A nanobody against the strand and helix surface of mL53

A protein surface that mixes exposed backbone, hydrophobic side chains and charges of both signs poses a difficult chemical problem. A binder must cover the nonpolar parts while giving the polar groups it buries a substitute for water. The target here, large ribosomal subunit protein mL53 from Lipomycetaceae, presents such a surface across its strands, helices and loops. All structures and binding effects described are computed predictions, and experiments might find otherwise.

The target sequence is: MMTKYFTSAIVRFDPLSQRKTARIFLARIPPTTRNLIKIRTEFLGKSSTDKPLISVTFRDGKTIDIDPSKESIGDVIERLDRHSRALHLQEQMNS

The starting nanobody (VHH) is: DVQLVESGGGLVQPGGSLRLSCAASGFTLSNYINSWFRQAPGKEREFIGAIASGSDSTYYADSEKGRFTISRDNSKNTLYLQMNSLRPEDTAVYYCAADGIGFGLFEEGVLYWGQGTLVTVSS

Folding the sequences together gives this model.
């Protein structure tokens, strides 16, 4: 997962959920970039009306919202990496 | 250097209260999920609860519901565990962790562990 271009992430999840997509997403953020990304997490309780969420904001201000209850970690990474590759190409063209 | 240091453990009588502290250095504690664990003699490490990154959302193991409170002071880069109505069964070494939420998968992904502080509940 290419995290270089992430500026912030919001991750909302139920710690007891059998679907692990949100927890694996958090585990895939390298320690070296954790200090560079503003990460906000929220725990869903049994009485919560909020939905699971992965929301990533990139350096260009684009935000990608993902429902981790409906997507696998592989699909999540592919969607995020697609935008990171576009920003990487743009950075290379400007240097 | 990255370090987590627990303090505030000791001997307390049943029914008593104790506040544990976990001071972080070398990193910003609130950028991680912060957790408390404990390990009683002869038992596996047990998840107590967690506080979210970037928010004060908390989650507690069912066994500790209502007696223990997790808080964080971001200005002091310090995590707290307030323990009330202590029982002899609460005797354990208490650990703080960054990114450890105690759900199997994420316990293996714990980035930073404290050294532990001993709490003894005895008359």

Numbering runs sequentially along each chain and follows no antibody scheme. Initially, the binder's CDR2 loop lies along target strand residues R40 to F43, CDR1 reaches that strand and target R34, and CDR3 meets target P15, R23 and P31. Every mutation is in the binder, and each mutant is made from and compared with the incumbent, the best design so far.

The mutant S53Y with S55L is predicted to destabilize the complex greatly. Both original serines hydrogen-bond to target T41, and without them no reliable binding arrangement emerges. The larger side chains may crowd the strand, though their effects cannot be separated.

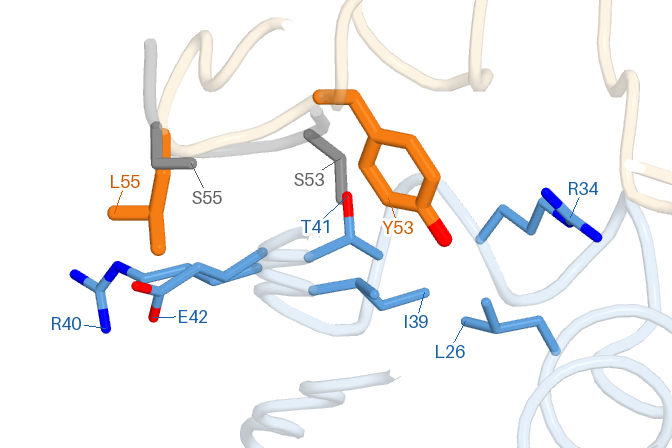
S53Y and S55L are shown near target R40, T41 and E42, with old side chains gray, new ones orange and target residues blue. Each close-up shows one of several predicted models, with close polar atoms joined by dashes; the text counts only contacts that most of the models share.

I101W is predicted to be tolerated, without advantage, and is not kept. The CDR3 isoleucine only grazes target R23, whereas tryptophan rests against target A27 and P31, with a backbone hydrogen bond to A27. Binder I33 meanwhile loses target F13, perhaps offsetting the gain.

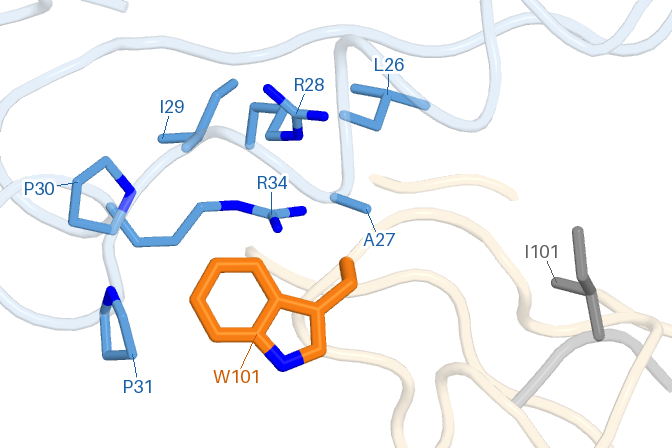
I101W is shown near target A27 and P31, with the old binder overlaid on the new pose.

G54F is predicted to stabilize the complex and becomes the incumbent. This CDR2 position keeps its backbone hydrogen bond to target R40, and the added ring covers target K38, I39 and R40. Lysine and arginine have long hydrocarbon stems, and burying these probably outweighs the packing lost at binder I33, S55 and F106.

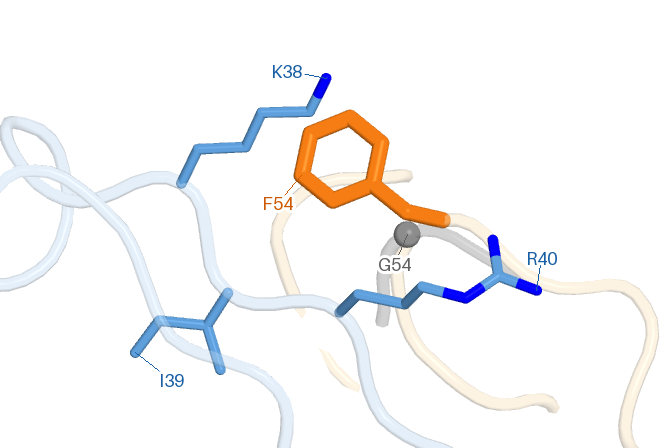
G54F is shown with target K38, I39 and R40.

Combining I51M with F54Y comes out level in the prediction, so the incumbent stays. Either residue at 51 merely brushes target F43, and tyrosine reproduces the contacts of phenylalanine. Its hydroxyl appears to add little.

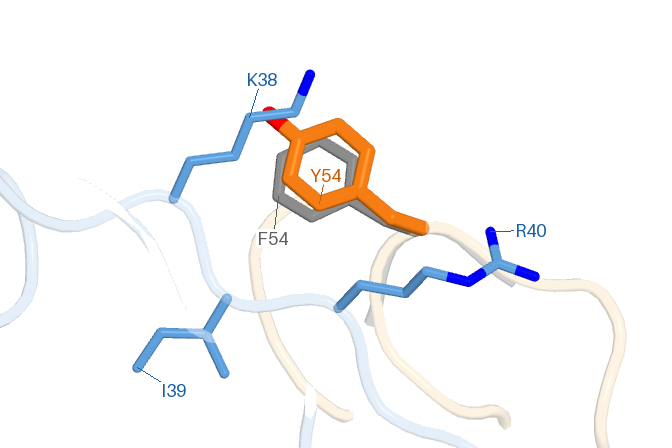
F54Y is shown with target K38, I39 and R40.

The pair F54G and F103L is expected to hurt. Glycine uncovers target K38 to R40, while position 103 in CDR3 trades target P15 for I24. Since the ring at 54 was favorable on its own, its removal is the likelier cause.

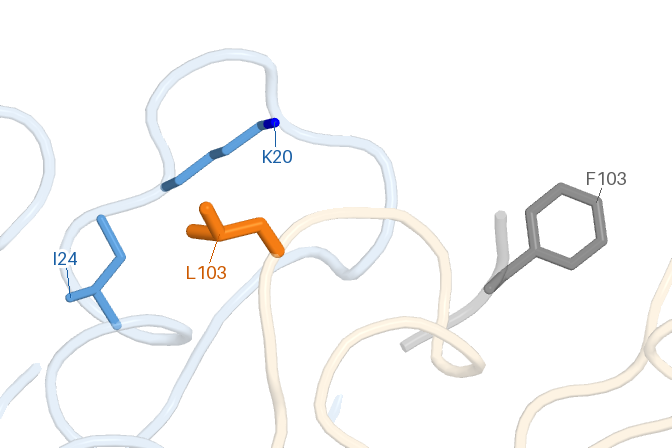
F103L is shown near target K20 and I24, with the old binder overlaid on the new pose.

I101L with L105I is expected neither to help nor to hurt, and is set aside. Position 101 loosens its contact with target L26 and A27, while 105, previously without a steady partner, reaches target P15 and F43. Binder F103 loses P15, so CDR3 seems simply to redistribute its packing.

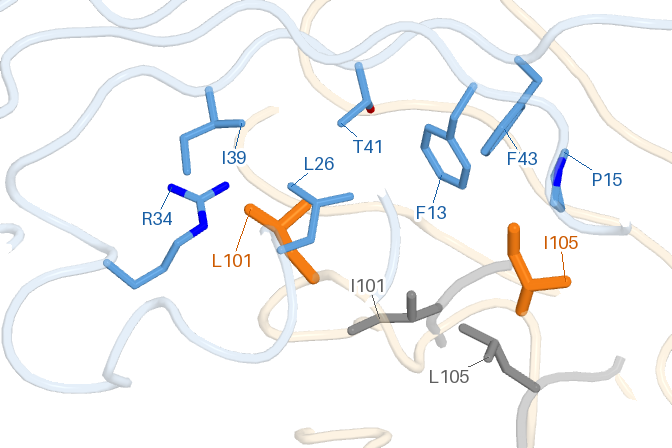
I101L and L105I are shown near target P15, L26 and F43, with the old binder overlaid on the new pose.

The S53Q mutant is expected to be a weaker binder. Glutamine preserves this position's backbone bonds to target T41, but loses those from the serine hydroxyl to target I39 and T41. Binder N31 and D99 also lose their bonds to target R34. A short polar side chain apparently suits this close approach to the strand.

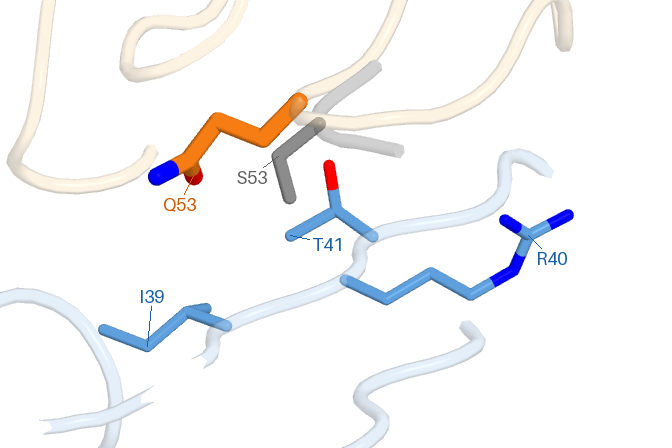
S53Q is shown with target I39, R40 and T41.

N31L leaves the predicted stability about unchanged and is not adopted. Leucine in CDR1 cannot make asparagine's hydrogen bonds to the backbone of target I37 and I39, and binder D99 loses its salt bridge to target R34. The backbone bond from 31 to R34 survives, and a new one from binder G100 may compensate.

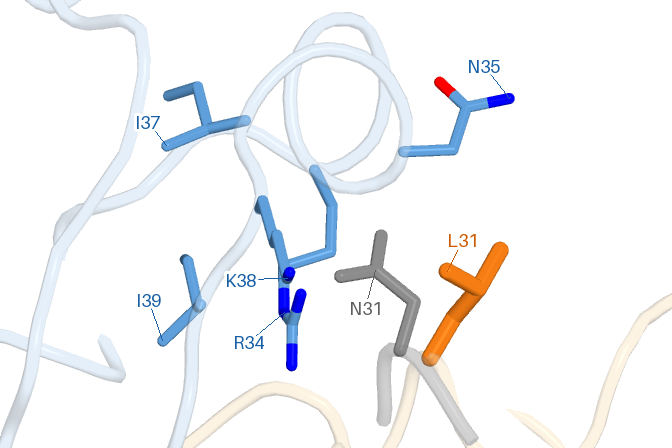
N31L is shown with target R34, I37 and I39.

D99I is predicted to be damaging. The CDR3 aspartate pairs with target R34, whereas isoleucine finds no lasting partner. The binder shifts, gaining some contacts but losing packing at its own Y32, I33 and F54, which suggests that the aspartate helps set its orientation.

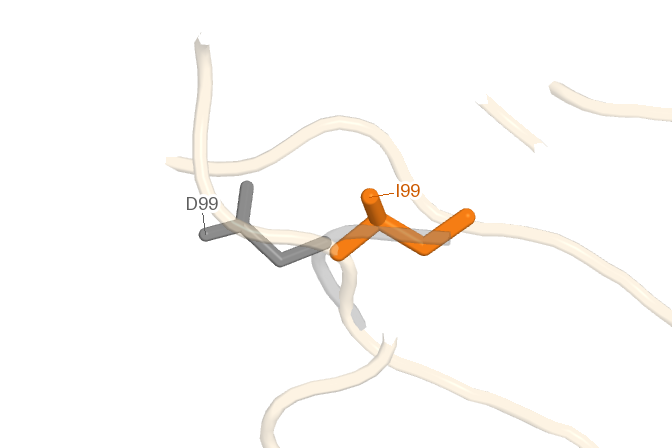
D99I is shown with the old binder overlaid on the new pose and no target residue near enough to draw.

Together, I33Q and F54I come out behind in the prediction. Glutamine stays against target T41 and F43 and adds a hydrogen bond to T41. Isoleucine still covers target K38 to R40 but loses the backbone bond to R40. Either burying a polar amide or replacing the flat ring could be responsible.

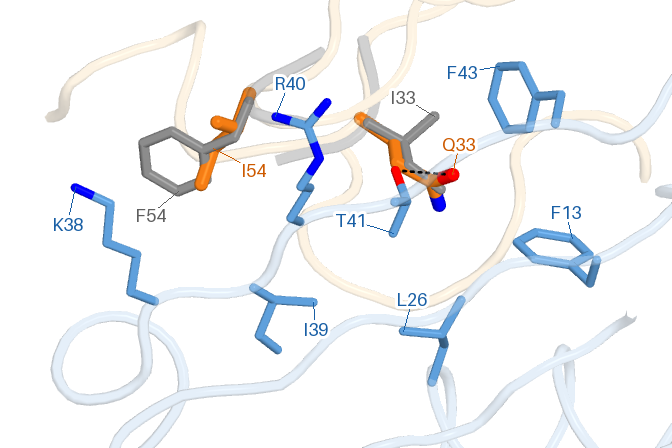
I33Q and F54I are shown with target K38, R40, T41 and F43.

A52L with S55Q is expected to give a far weaker binder. In the incumbent, A52 nestles against target T41 and F43, and S55 bonds to the T41 backbone. The mutant cannot be placed on the target with confidence. Leucine may be too large here, but neither mutation is tested alone.

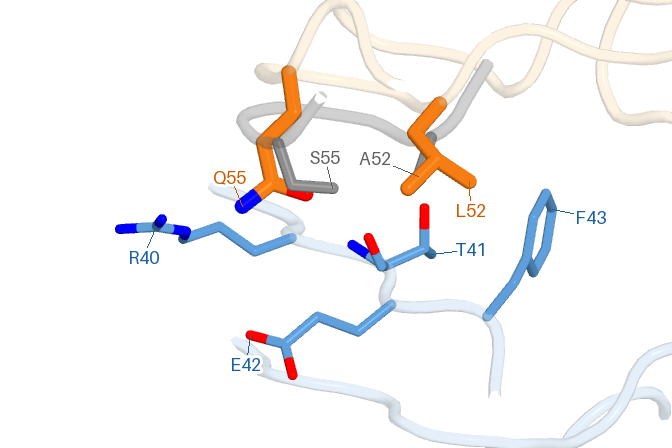
A52L and S55Q are shown with target R40 to F43.

F54G paired with F103R is predicted to destabilize the complex. The cover over target K38 to R40 disappears again, and arginine at 103 leaves target P15 without settling elsewhere. Losing the ring at 54 could suffice, so the arginine's own effect is uncertain.

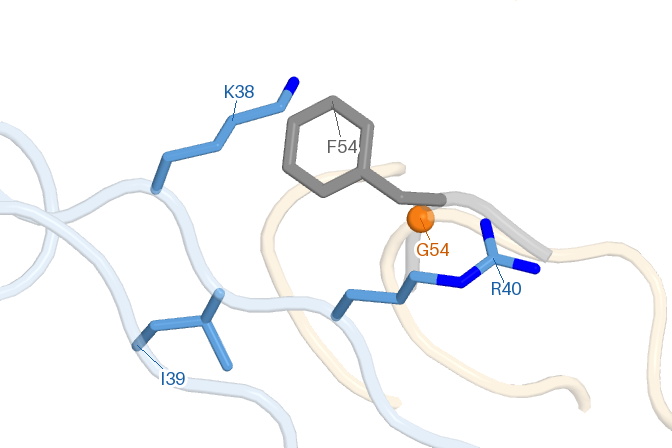
F54G is shown with target K38, I39 and R40.

F103L alone is predicted to be tolerated, and the incumbent stands. Leucine leans on target R23 in place of P15. Its neutrality supports the inference that F54G causes the setback when the two are combined.

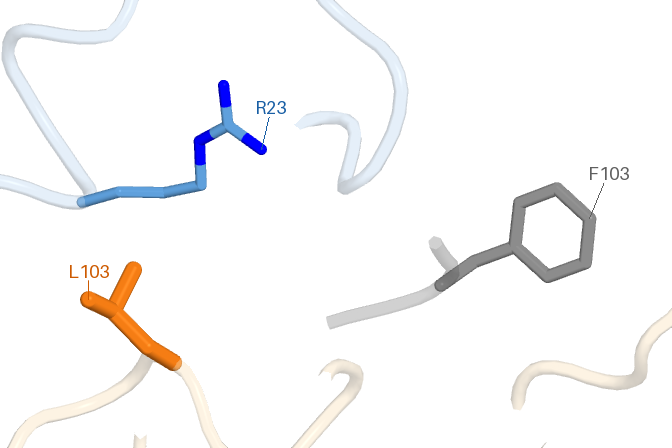
F103L is shown near target R23, with the old binder overlaid on the new pose.

The mutant N31P with L105Y falls behind in the prediction. Proline gives up the hydrogen bonds to target R34, I37 and I39, while tyrosine gains contact with target K20 and R23. Unlike the tolerated leucine, proline loses even the backbone bond, a plausible cause, although the tyrosine may contribute.

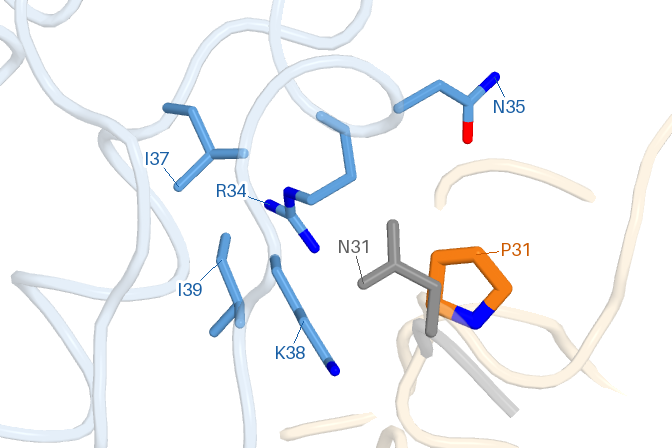
N31P is shown with target R34, N35, I37 and I39.

F54G with L111A is expected to hurt. Besides the loss of the ring over the strand, shortening this CDR3 leucine removes its contact with target P31. Both mutations reduce nonpolar packing, and the share due to L111A is unknown.

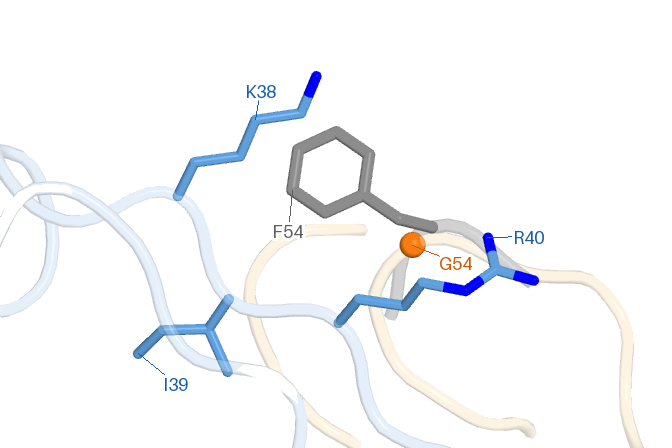
F54G is shown beside target K38, I39 and R40.

S53R is predicted to be severely damaging. Arginine keeps the backbone pairing with target T41 and bonds to the backbone of target R34 and I39, but the hydroxyl's bonds to T41 vanish and a positive charge now sits near R34. Binder N31 and Y32 both lose contacts with R34. Repulsion added to bulk may explain why it fares worse than glutamine.

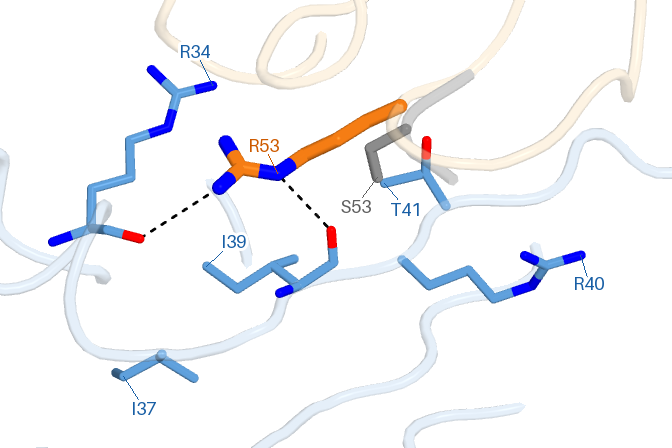
S53R is shown with target R34, I39 and T41.

S55D with S57R is predicted to be advantageous, and both join F54 in the incumbent. The serines' hydrogen bonds to the backbone of target T41 and F43 give way to salt bridges, from D55 to target R40 and from R57 to target E42 and D50. Each also approaches a like charge, D55 near E42 and R57 near R40, but the attractions seem to dominate. The credit belongs to the pair.

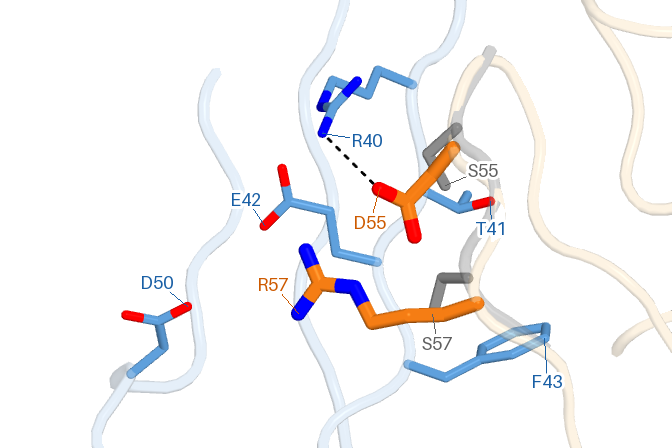
S55D and S57R are shown with target R40, E42 and D50.

Against this incumbent, N31T comes out behind in the prediction. Threonine retains the backbone bond to target R34 but not the bonds to target I37 and I39, and binder L111 parts from R34. Leucine loses the same hydrogen bonds harmlessly in the earlier background, so those bonds alone do not explain the result.

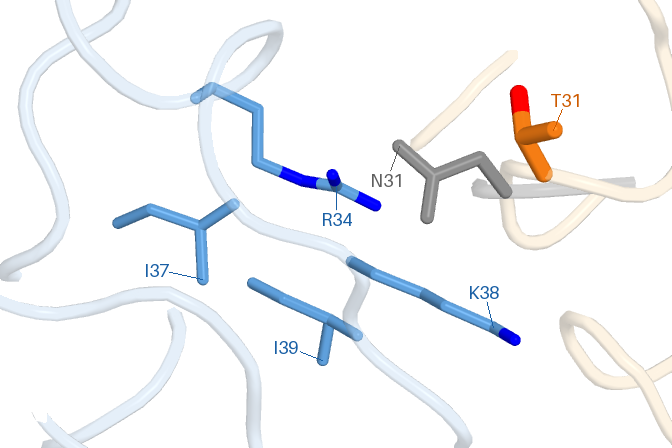
N31T is shown with target R34, I37 and I39.

R57M with G102E is predicted to destabilize the complex greatly. Methionine lies against target E42 and F43 but cannot form salt bridges. Glutamate finds no steady partner where glycine skimmed target R23 and A27. The binder shifts and its I101, F103 and F106 lose contacts, so both lost charge pairing and a disturbed CDR3 may contribute.

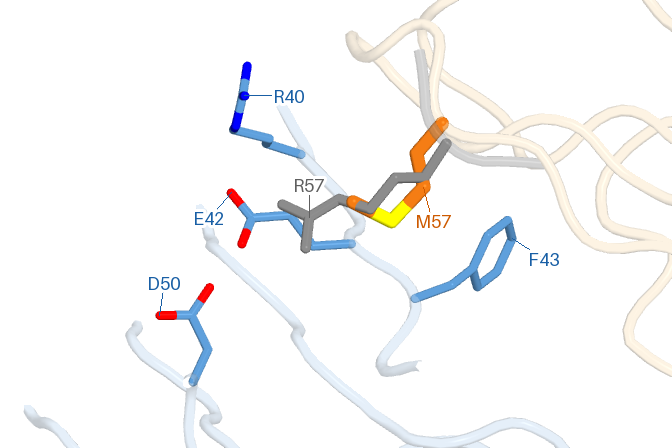
R57M is shown with target R40, E42, F43 and D50.

The best design overall carries G54F, S55D and S57R. It is expected to be a far stronger binder than the starting nanobody, although its modelled interface is only moderately certain.

Its sequence is: DVQLVESGGGLVQPGGSLRLSCAASGFTLSNYINSWFRQAPGKEREFIGAIASFDDRTYYADSEKGRFTISRDNSKNTLYLQMNSLRPEDTAVYYCAADGIGFGLFEEGVLYWGQGTLVTVSS

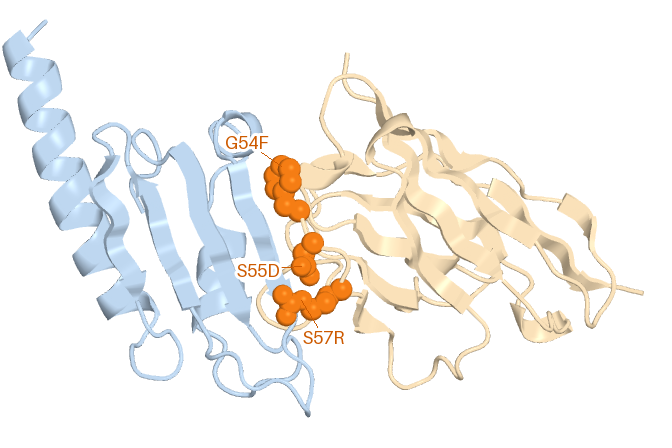
The final complex is shown with the target pale blue, the binder pale orange and the side chains from G54F, S55D and S57R as orange spheres.

The predictions favor a binder that holds CDR2 closely against the target strand from K38 to F43. This calls for a small hydrogen-bonding serine at binder position 53, an aromatic ring at 54, and aspartate at 55 together with arginine at 57 to complement target R40, E42 and D50. Binder I33, A50, A52 and Y59 supply nonpolar contact around target F43, while N31, Y32 and an acidic residue at 99 engage target R34.

Hydrophobic exchanges at binder positions 101, 103 and 105 can be tolerated but bring no predicted gain. The changes to avoid are a long or positive side chain at 53, removal of the ring at 54, threonine at 31 and a nonpolar replacement for D99. Bulk at 52, proline at 31, a polar residue at 33, methionine at 57 and glutamate at 102 are also suspect, though only on the evidence of combined mutations.